# Reshaping a nanobody's interface with a viral nucleoside diphosphate kinase

The starting design is a 114-residue nanobody set against a mostly helical patch of a viral nucleoside diphosphate kinase.

Target sequence: MNQRTFALVKSGAVSRGSVPRILDIIRAGGLEIVREEAVVPLSLDVAKQLYCGKEDMPYWTILMVSVTGSSGVYAMVLEGPDAVKKWRAMMGASKCDGSPTWRDTIRGRFGGPGEADNAVHGSDSPEAAEREIELFFPCVKH

Starting nanobody: QVQLQESGGGLVQAGGSLRLSCAASGSTFIAPYMGWYRQAPGKQREFVAISINGETFYAGSVKGRFTISRDNAKNTVYLQMNSLEPEDTAVYYCNVFIRGELYWGQGTQVTVSA

This is the structural model for those sequences.
């Protein structure tokens, strides 16, 4: 069954010109990019909505910094079997986990030195995916 | 610098099995993503399976019949193909992502006869 998920290239990776290579990896994983748009810059209001429910976490400020840089973000809708789980597997761990493959995952390869610069975002559930897709790609309204 | 060597293709009768392998050489890095695609005559290349570290994902048309696996020590990915059907006839390509670049193999022919 084909599933959709929301994917985002965060500001650090966008600023380094990493978007084309990340798209190549997405396609090589058998995911179709069915919507895509550069958002330059992502407003703080939309960033807060993307991460709704995480306001009390100690890393909240890191999340806001990660997506609000002046180079903007690259938003996408991905489609394929198990797309939510597959995209999250492709992203890799949010920080170095000691595995021998982490440095060539998307986050390991295209992330920067700080915790805020971990390259990409992906929806953590199908329900989150529906909400995040509507936030960035409203079908019939603004 | 990175080279992919595919093997295991051939001619097999319907219902039979084949095991493809693809070894990446020319790099000391272990690829997190190793995948298989196929292209039948007159058709577009289509996704078959991918190994993402310890997780596996399959196209619907092969799920339950094909199994992807990997040997990180050899930087090698395998595709075990069981219950083969004539519709599985295609050139099978592997791909890997190493040091920020995607590499594709030259392909190996799989032909399934009735």
């Amino acid at each position: 069954m084909n599933q959709r998920t929301f994917a985002l290239v965060k500001s650090g990776a966008v600023s380094r010109g990493s978007v084309p290579r990340i798209l190549d990896i997405i396609r090589a994983g058998g995911l179709e990019i069915v919507r895509e748009e550069a958002v330059v810059p992502l407003s703080l209001d939309v960033a807060k909505q993307l991460y709704c429910g995480k306001e009390d976490m100690p890393y909240w400020t890191i999340l806001m910094v990660s997506v609000t840089g002046s180079s903007g973000v690259y938003a996408m809708v991905l489609e394929g079997p198990d797309a939510v789980k597959k995209w999250r597997a492709m992203m890799g761990a949010s920080k170095c986990d000691g595995s021998p493959t982490w440095r060539d995952t998307i986050r390991g390869r295209f992330g920067g030195p700080g915790e805020a610069d971990n390259a990409v975002h992906g929806s953590d559930s199908p329900e989150a995916a529906e909400r995040e897709i509507e936030l960035f790609f409203p079908c019939v309204k603004h | 610098q990175v080279q992919l060597q595919e093997s295991g293709g051939g001619l097999v009768q319907a219902g039979g099995s084949l095991r493809l392998s693809c070894a990446a050489s020319g790099s000391t890095f272990i690829a997190p993503y190793m995948g298989w695609y196929r292209q039948a005559p007159g058709k577009q290349r289509e996704f078959v399976a991918i190994s993402i570290n310890g997780e596996t994902f399959y196209a619907g048309s092969v799920k339950g019949r094909f199994t992807i696996s990997r040997d990180n020590a050899k930087n090698t990915v395998y595709l075990q193909m069981n219950s083969l059907e004539p519709e599985d006839t295609a050139v099978y390509y592997c791909n890997v992502f190493i040091r920020g670049e995607l590499y594709w193999g030259q392909g190996t022919q799989v032909t399934v006869s009735a």

Numbering is sequential along each chain and follows no antibody scheme. The nanobody's CDR1 loop reaches target Met90, Pro100, Thr101, Asp104 and Thr105, while CDR2 lies along the stretch from Asp82 to Met90. CDR3 meets the target helix bearing Arg21, Asp24, Ile25 and Ala28, and the binder's framework residues Tyr37 and Phe47 cover that helix's end.

All structures and binding outcomes here are computed, and none has been measured. Each candidate is built from and compared with the reference, the best design so far, and its mutations carry forward only if it takes over that role.

## 1. F29N+P32T+E101Q

Against the target, F29N+P32T+E101Q makes for a far worse predicted binder. In the reference, binder Phe29 grazes target Asp104, Pro32 rests on Asp104 and Thr105, and Glu101 forms a salt bridge with Arg21. Glutamine removes the charge behind that bridge, but the candidate has no reliable modelled placement, and no single mutation can be blamed.

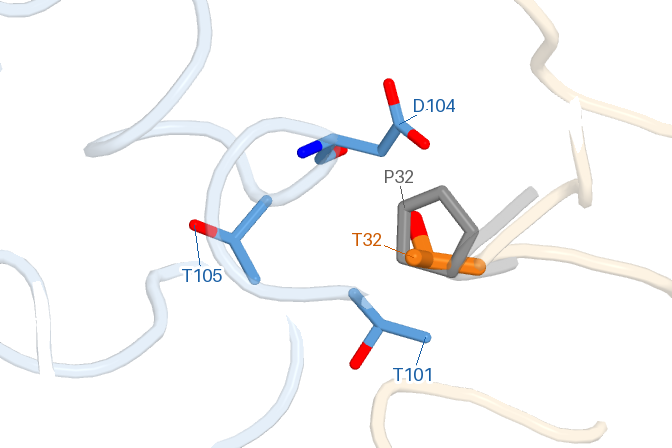
P32T beside target Thr101, Asp104 and Thr105, with the old side chain gray, the new one orange and target residues blue. Each close-up shows one of several predicted models, with close polar atoms joined by dashes; only those that persist from model to model count as bonds in the text.

## 2. G100D

G100D greatly weakens predicted binding. Gly100 in CDR3 only brushes target Arg21, Asp104 and Arg109, and the aspartate version finds no dependable pose. Although the nearby arginines might seem to welcome an acid, this position may need glycine's small size or backbone freedom.

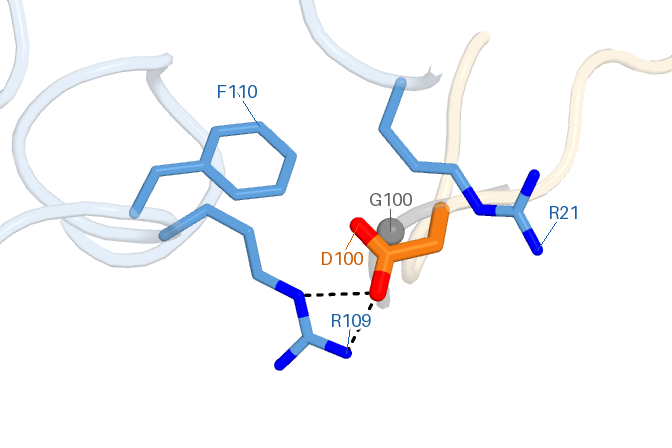
G100D with target Arg21, Arg109 and Phe110.

## 3. Y33F+E55D+F97L

Here's the takeaway for Y33F+E55D+F97L: modelled binding deteriorates sharply. Binder Tyr33 lies against target Ile25, Met90 and Thr105 and hydrogen-bonds to the backbone of Met90 and Ile106. Binder Glu55 pairs with target Lys85, and Phe97 contacts target Ile25 and Phe110. The candidate removes a hydroxyl, shortens an acid and loses an aromatic ring all at once. Its placement is uncertain, and these effects cannot be separated.

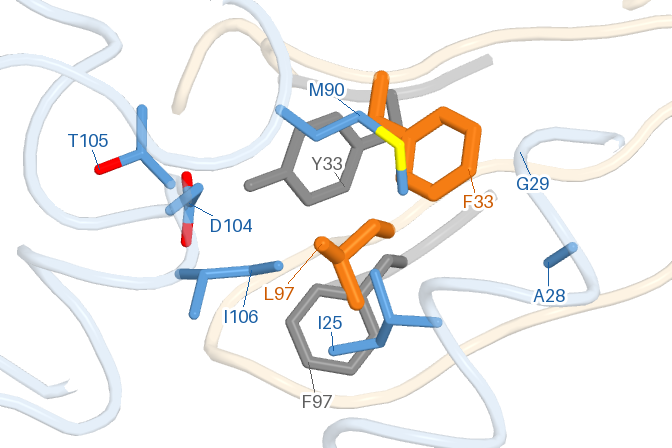
Y33F+F97L among target residues including Ile25, Met90, Thr105 and Ile106.

## 4. I98V

I98V is predicted to make a worse binder. Ile98 in CDR3 has no persistent contact with the target, and the valine candidate cannot be placed with confidence. The contacts do not explain this loss.

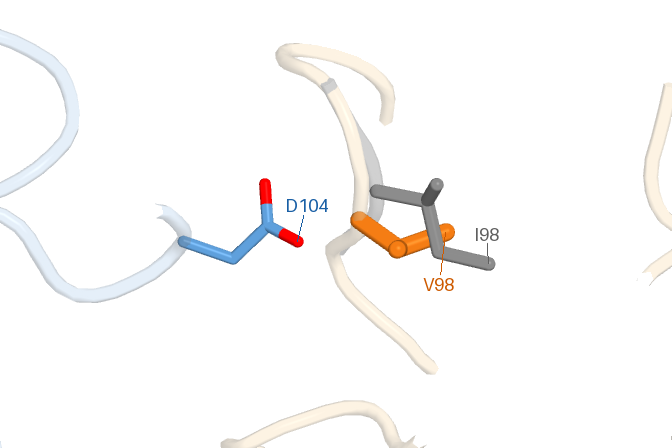
I98V near target Asp104.

## 5. E55H

E55H weakens computed binding by a wide margin. Glu55 in CDR2 offers a negative charge to target Lys85, which histidine cannot do. Losing that salt bridge is a plausible cause, though no trustworthy pose emerges to confirm it.

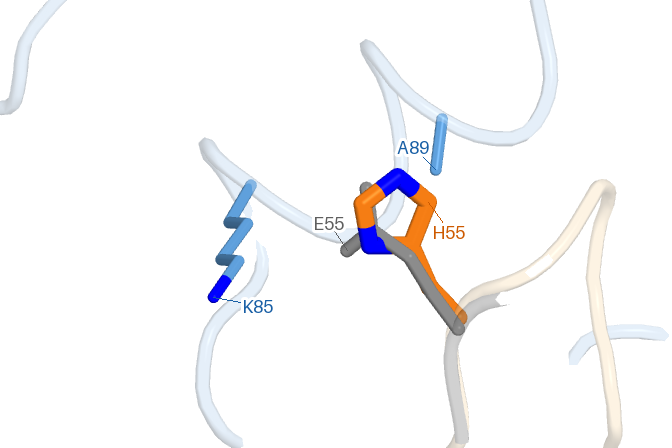
E55H with target Lys85 and Ala89.

## 6. Y33S

For Y33S, the prediction is that binding deteriorates severely. Tyr33 in CDR1 spans target Ile25, Met90 and Thr105 while bonding to the target backbone. Serine keeps a hydroxyl but is probably too short to fill the ring's space, and the candidate has no well-defined position on the target.

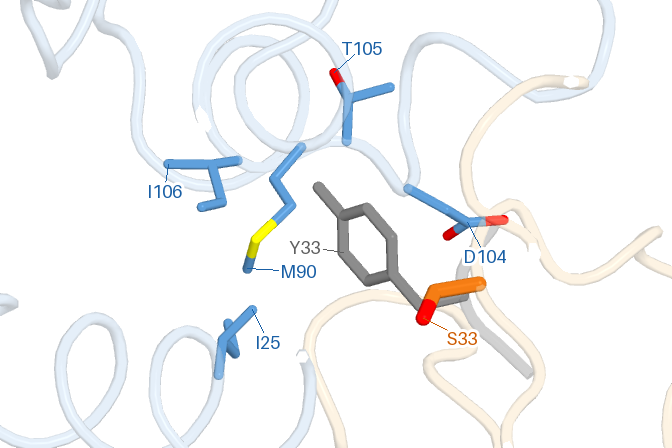
Y33S with target Ile25, Met90, Asp104, Thr105 and Ile106.

## 7. L102E

L102E makes for a much poorer binder in the model. Leu102 in CDR3 sits against target Asp24 and Ala28. Glutamate would bring a negative charge beside that aspartate and give up nonpolar packing, a likely penalty, although its actual placement is unresolved.

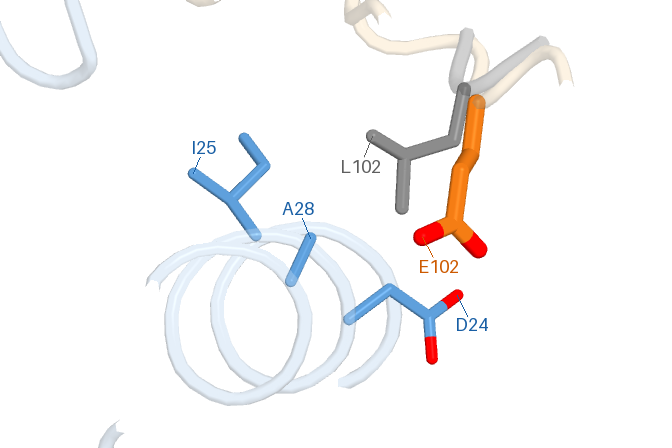
L102E laid onto the reference pose, beside target Asp24, Ile25 and Ala28.

## 8. I30Q

I30Q is expected to weaken binding greatly. Ile30 in CDR1 leans on the target loop at Pro100 and Thr101, whereas the glutamine candidate settles into no convincing pose. A branched hydrocarbon probably suits the proline ring better than a flexible amide does.

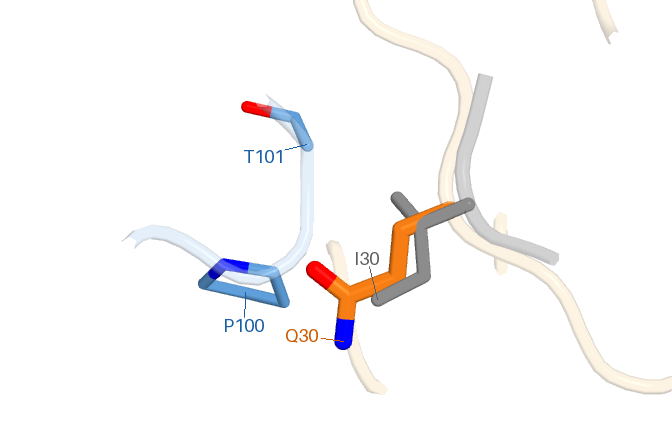
I30Q beside target Pro100 and Thr101.

## 9. P32F+R99Q+L102I

The takeaway for P32F+R99Q+L102I is that predicted binding improves greatly. Binder Phe32 keeps proline's contacts with target Asp104 and Thr105 and extends to Met90 and Thr101. Gln99 retains the backbone hydrogen bond to target Asp104, and Ile102 rests on target Ile25 and Ala28, where leucine meets Asp24 and Ala28.

Binder Tyr33 also shifts. It gives up its Met90 contacts and its packing on Ile25, now lying against Ala28 and bonding to the backbone of Ile25 and Gly29. The broader reach of Phe32 is an appealing explanation for the gain, but no mutation is tested alone. All three carry forward in the new reference.

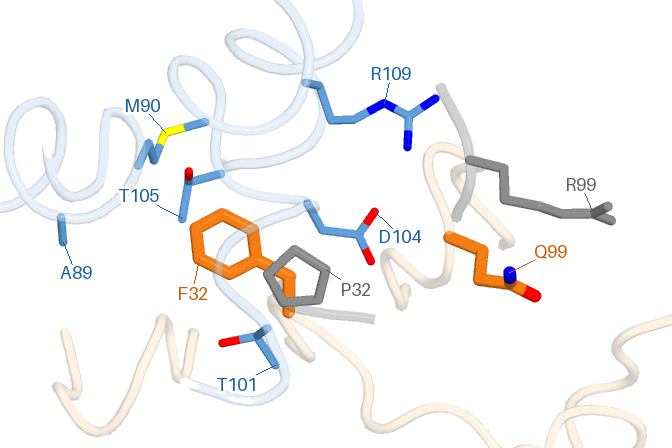
P32F+R99Q with target residues including Met90, Thr101, Asp104 and Thr105.

## 10. N53A

Against the target, N53A makes for a better predicted binder. Asn53 in CDR2 hydrogen-bonds to target Thr101, which alanine only skims. The contacts do not account for the gain, but they suggest that this bond is dispensable. N53A joins the reference.

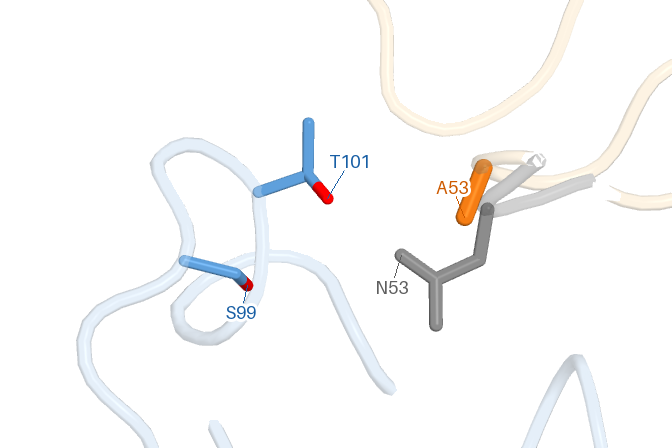
N53A near target Ser99 and Thr101.

## 11. F97A+G100L+I102R

F97A+G100L+I102R drastically weakens modelled binding. In the reference's CDR3, Phe97 lies against target Ile25, Asp104 and Arg109, Gly100 makes backbone hydrogen bonds to Arg21 and Asp104, and Ile102 touches Asp24, Ile25 and Ala28. Removing the ring, crowding the glycine site or adding a long charged chain could each contribute, and the candidate lacks a reliable pose.

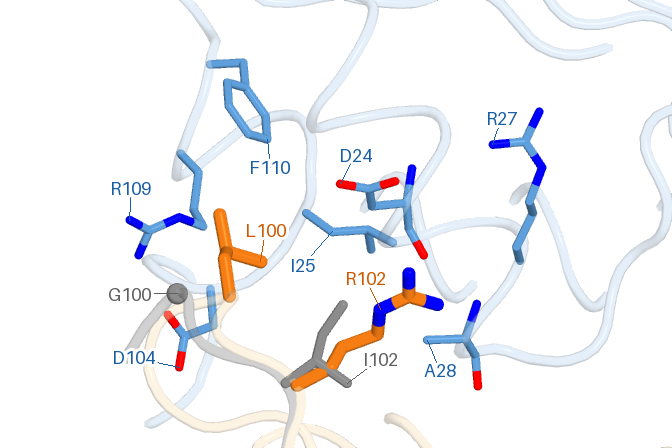
G100L+I102R laid onto the reference pose, with target residues including Asp24, Ile25, Asp104 and Arg109.

## 12. G100T

With G100T, computed binding deteriorates steeply. Binder Thr100 keeps the backbone bonds to target Arg21 and Asp104 and gains contact with Arg109, while binder Phe97 loses its own contact with that arginine. Together with the aspartate and leucine candidates, this suggests that a side chain here disturbs the loop's fit.

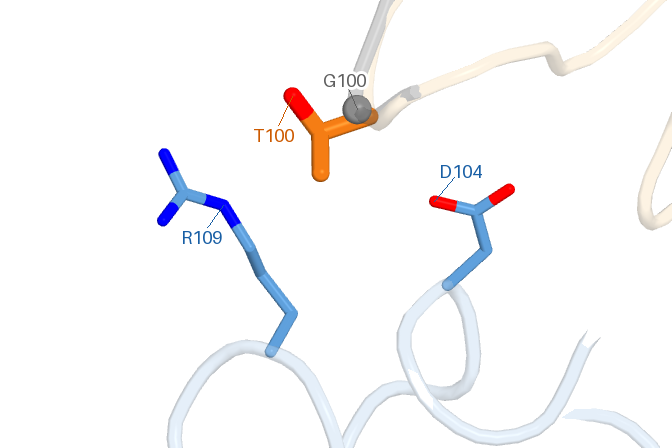
G100T beside target Asp104 and Arg109.

## 13. Y33F

Y33F is predicted to make a better binder. The CDR1 ring stays against target Ala28 and Gly29 while losing its hydrogen bonds to the backbone of Ile25 and Gly29. Those bonds may not repay the cost of stripping water from the hydroxyl. Y33F enters the reference. It also appears in candidate 3, but with other mutations and before this ring's contacts shift, so a mutation from a losing combination can deserve its own test.

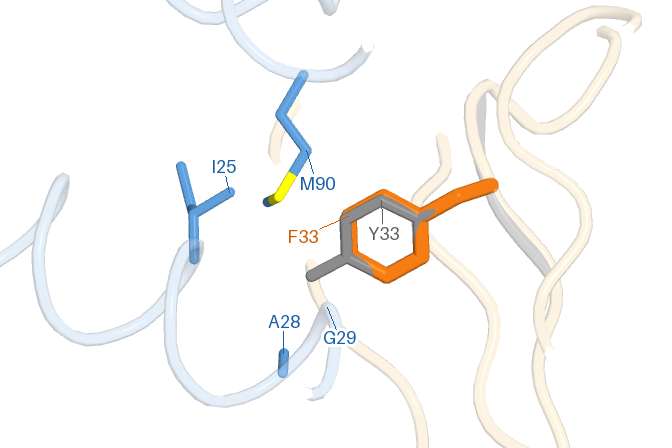
Y33F with target Ile25, Ala28, Gly29 and Met90.

## 14. I52T

I52T weakens predicted binding. Ile52 in CDR2 nestles against target Ala89 and Met90, whereas the smaller, more polar threonine holds no lasting contact. Binder Ala53 picks up contact with Ala89, apparently too little to replace the lost hydrophobic packing.

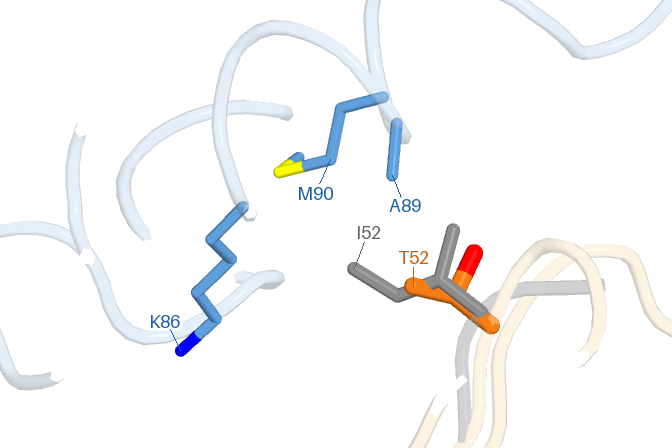
I52T near target Lys86, Ala89 and Met90.

## 15. F32Q+Y58K+I98N

Here's the takeaway for F32Q+Y58K+I98N: expected binding falls sharply. Binder Gln32 keeps target Asp104 and Thr105 but loses Met90 and Thr101. Lys58, like the tyrosine it replaces, scarcely reaches target Pro81, and Asn98 turns a faint contact with Asp104 into a hydrogen bond.

Elsewhere, binder Phe33 gains target Ile25, but Phe47 loses Lys86, Phe97 loses Arg109, and Gly100 loses its bond to Asp104. Reduced packing may outweigh the additions, though the cause cannot be pinned on one mutation.

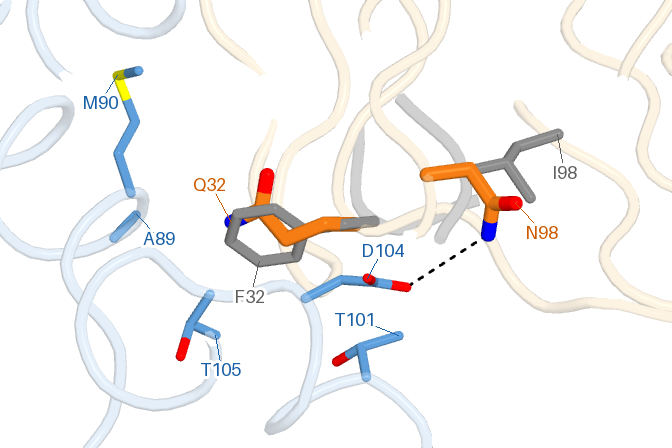
F32Q+I98N with target Ala89, Met90, Thr101, Asp104 and Thr105.

## 16. I50P

I50P makes for a far worse binder in the model. Ile50 in CDR2 covers target Gly29, while proline only grazes Gly29 and Lys86. Binder Glu55 gains packing on target Lys85, but Ile30 loses Thr101, Phe47 loses Lys86, and Tyr37 loses its bond to the Gly30 backbone. Such scattered losses suggest that proline's constrained backbone alters how the nanobody sits.

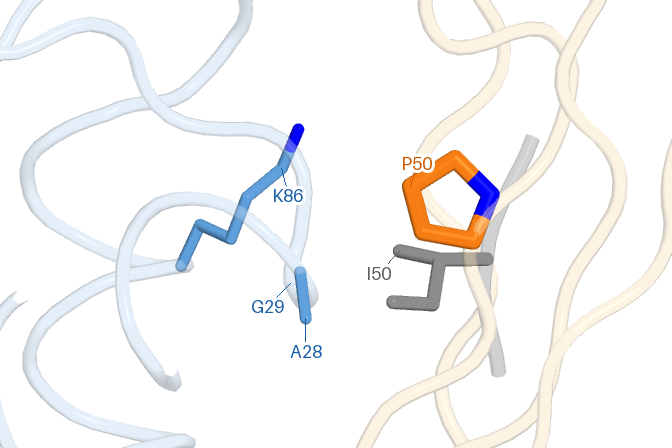
I50P beside target Ala28, Gly29 and Lys86.

## 17. F32Y

F32Y weakens computed binding. Binder Tyr32 preserves the ring's contacts with target Met90, Thr101, Asp104 and Thr105 and adds hydrogen bonds to the backbone of Ala89 and Met90. As at position 33, burying a hydroxyl may cost more than its bonds return.

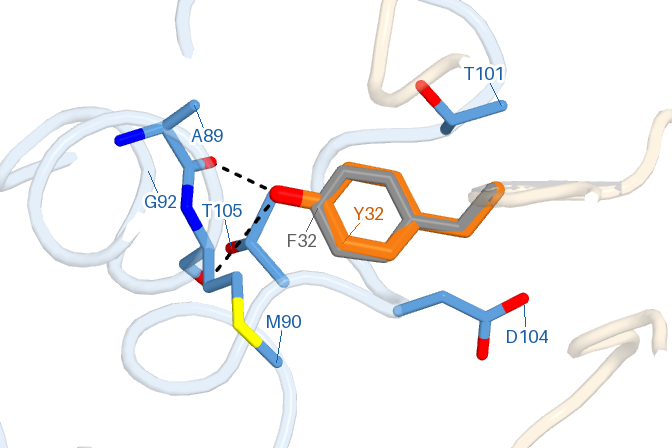
F32Y with target residues including Ala89, Met90, Thr101 and Thr105.

## 18. I102F

For I102F, the prediction is that binding deteriorates greatly. The CDR3 ring keeps isoleucine's contacts with target Asp24, Ile25 and Ala28 and adds Arg21. Binder Phe33 also gains target Ile25, and Lys63 forms a salt bridge with Asp82. However, binder Tyr37 loses its packing on target Gly30, Phe47 loses Lys86, and Asn95 loses its bond to the Ala28 backbone. The bulkier residue may lever the framework out of position.

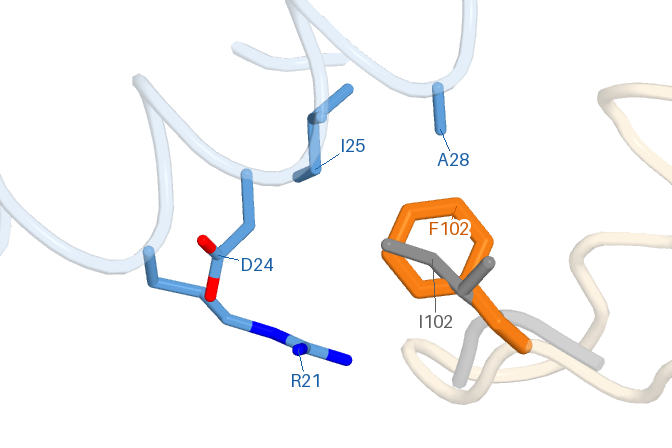
I102F beside target Arg21, Asp24, Ile25 and Ala28.

## What the target wants from a binder

The best design is candidate 13, carrying P32F+Y33F+N53A+R99Q+L102I. Its interface is modelled with confidence, and it is predicted to bind far better than the starting design.

Final sequence: QVQLQESGGGLVQAGGSLRLSCAASGSTFIAFFMGWYRQAPGKQREFVAISIAGETFYAGSVKGRFTISRDNAKNTVYLQMNSLEPEDTAVYYCNVFIQGEIYWGQGTQVTVSA

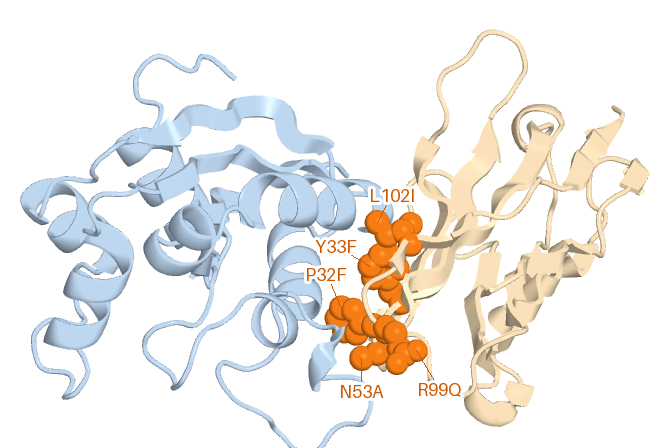
The whole final complex, with the target pale blue, the binder pale orange and side chains that differ from the start as orange spheres.

The predictions favor a largely nonpolar binding face. In CDR1, that means Ile30 against target Pro100 and Thr101, Phe32 reaching from Met90 to Thr105, and Phe33 over Ala28 and Gly29. In CDR2, they favor Ile50 on target Gly29, Ile52 on Ala89 and Met90, alanine over asparagine at 53, and glutamate over histidine at 55. In CDR3, they favor glycine at 100, isoleucine over valine at 98, and a medium-sized aliphatic residue at 102 against the target helix.

Binder Tyr37, Phe47, Phe57, Asn95, Phe97, the backbone bond at Gln99 and the Glu101 salt bridge to target Arg21 also carry the modelled interface, though none is tested alone.

The predictions disfavor polar replacements for the contacting isoleucines, proline at 50, a side chain at 100, and an acid or a bulky ring at 102. They also caution against adding hydrogen bonds for their own sake: at positions 32 and 33 of this interface, phenylalanine fares better than a tyrosine that bonds to the target backbone.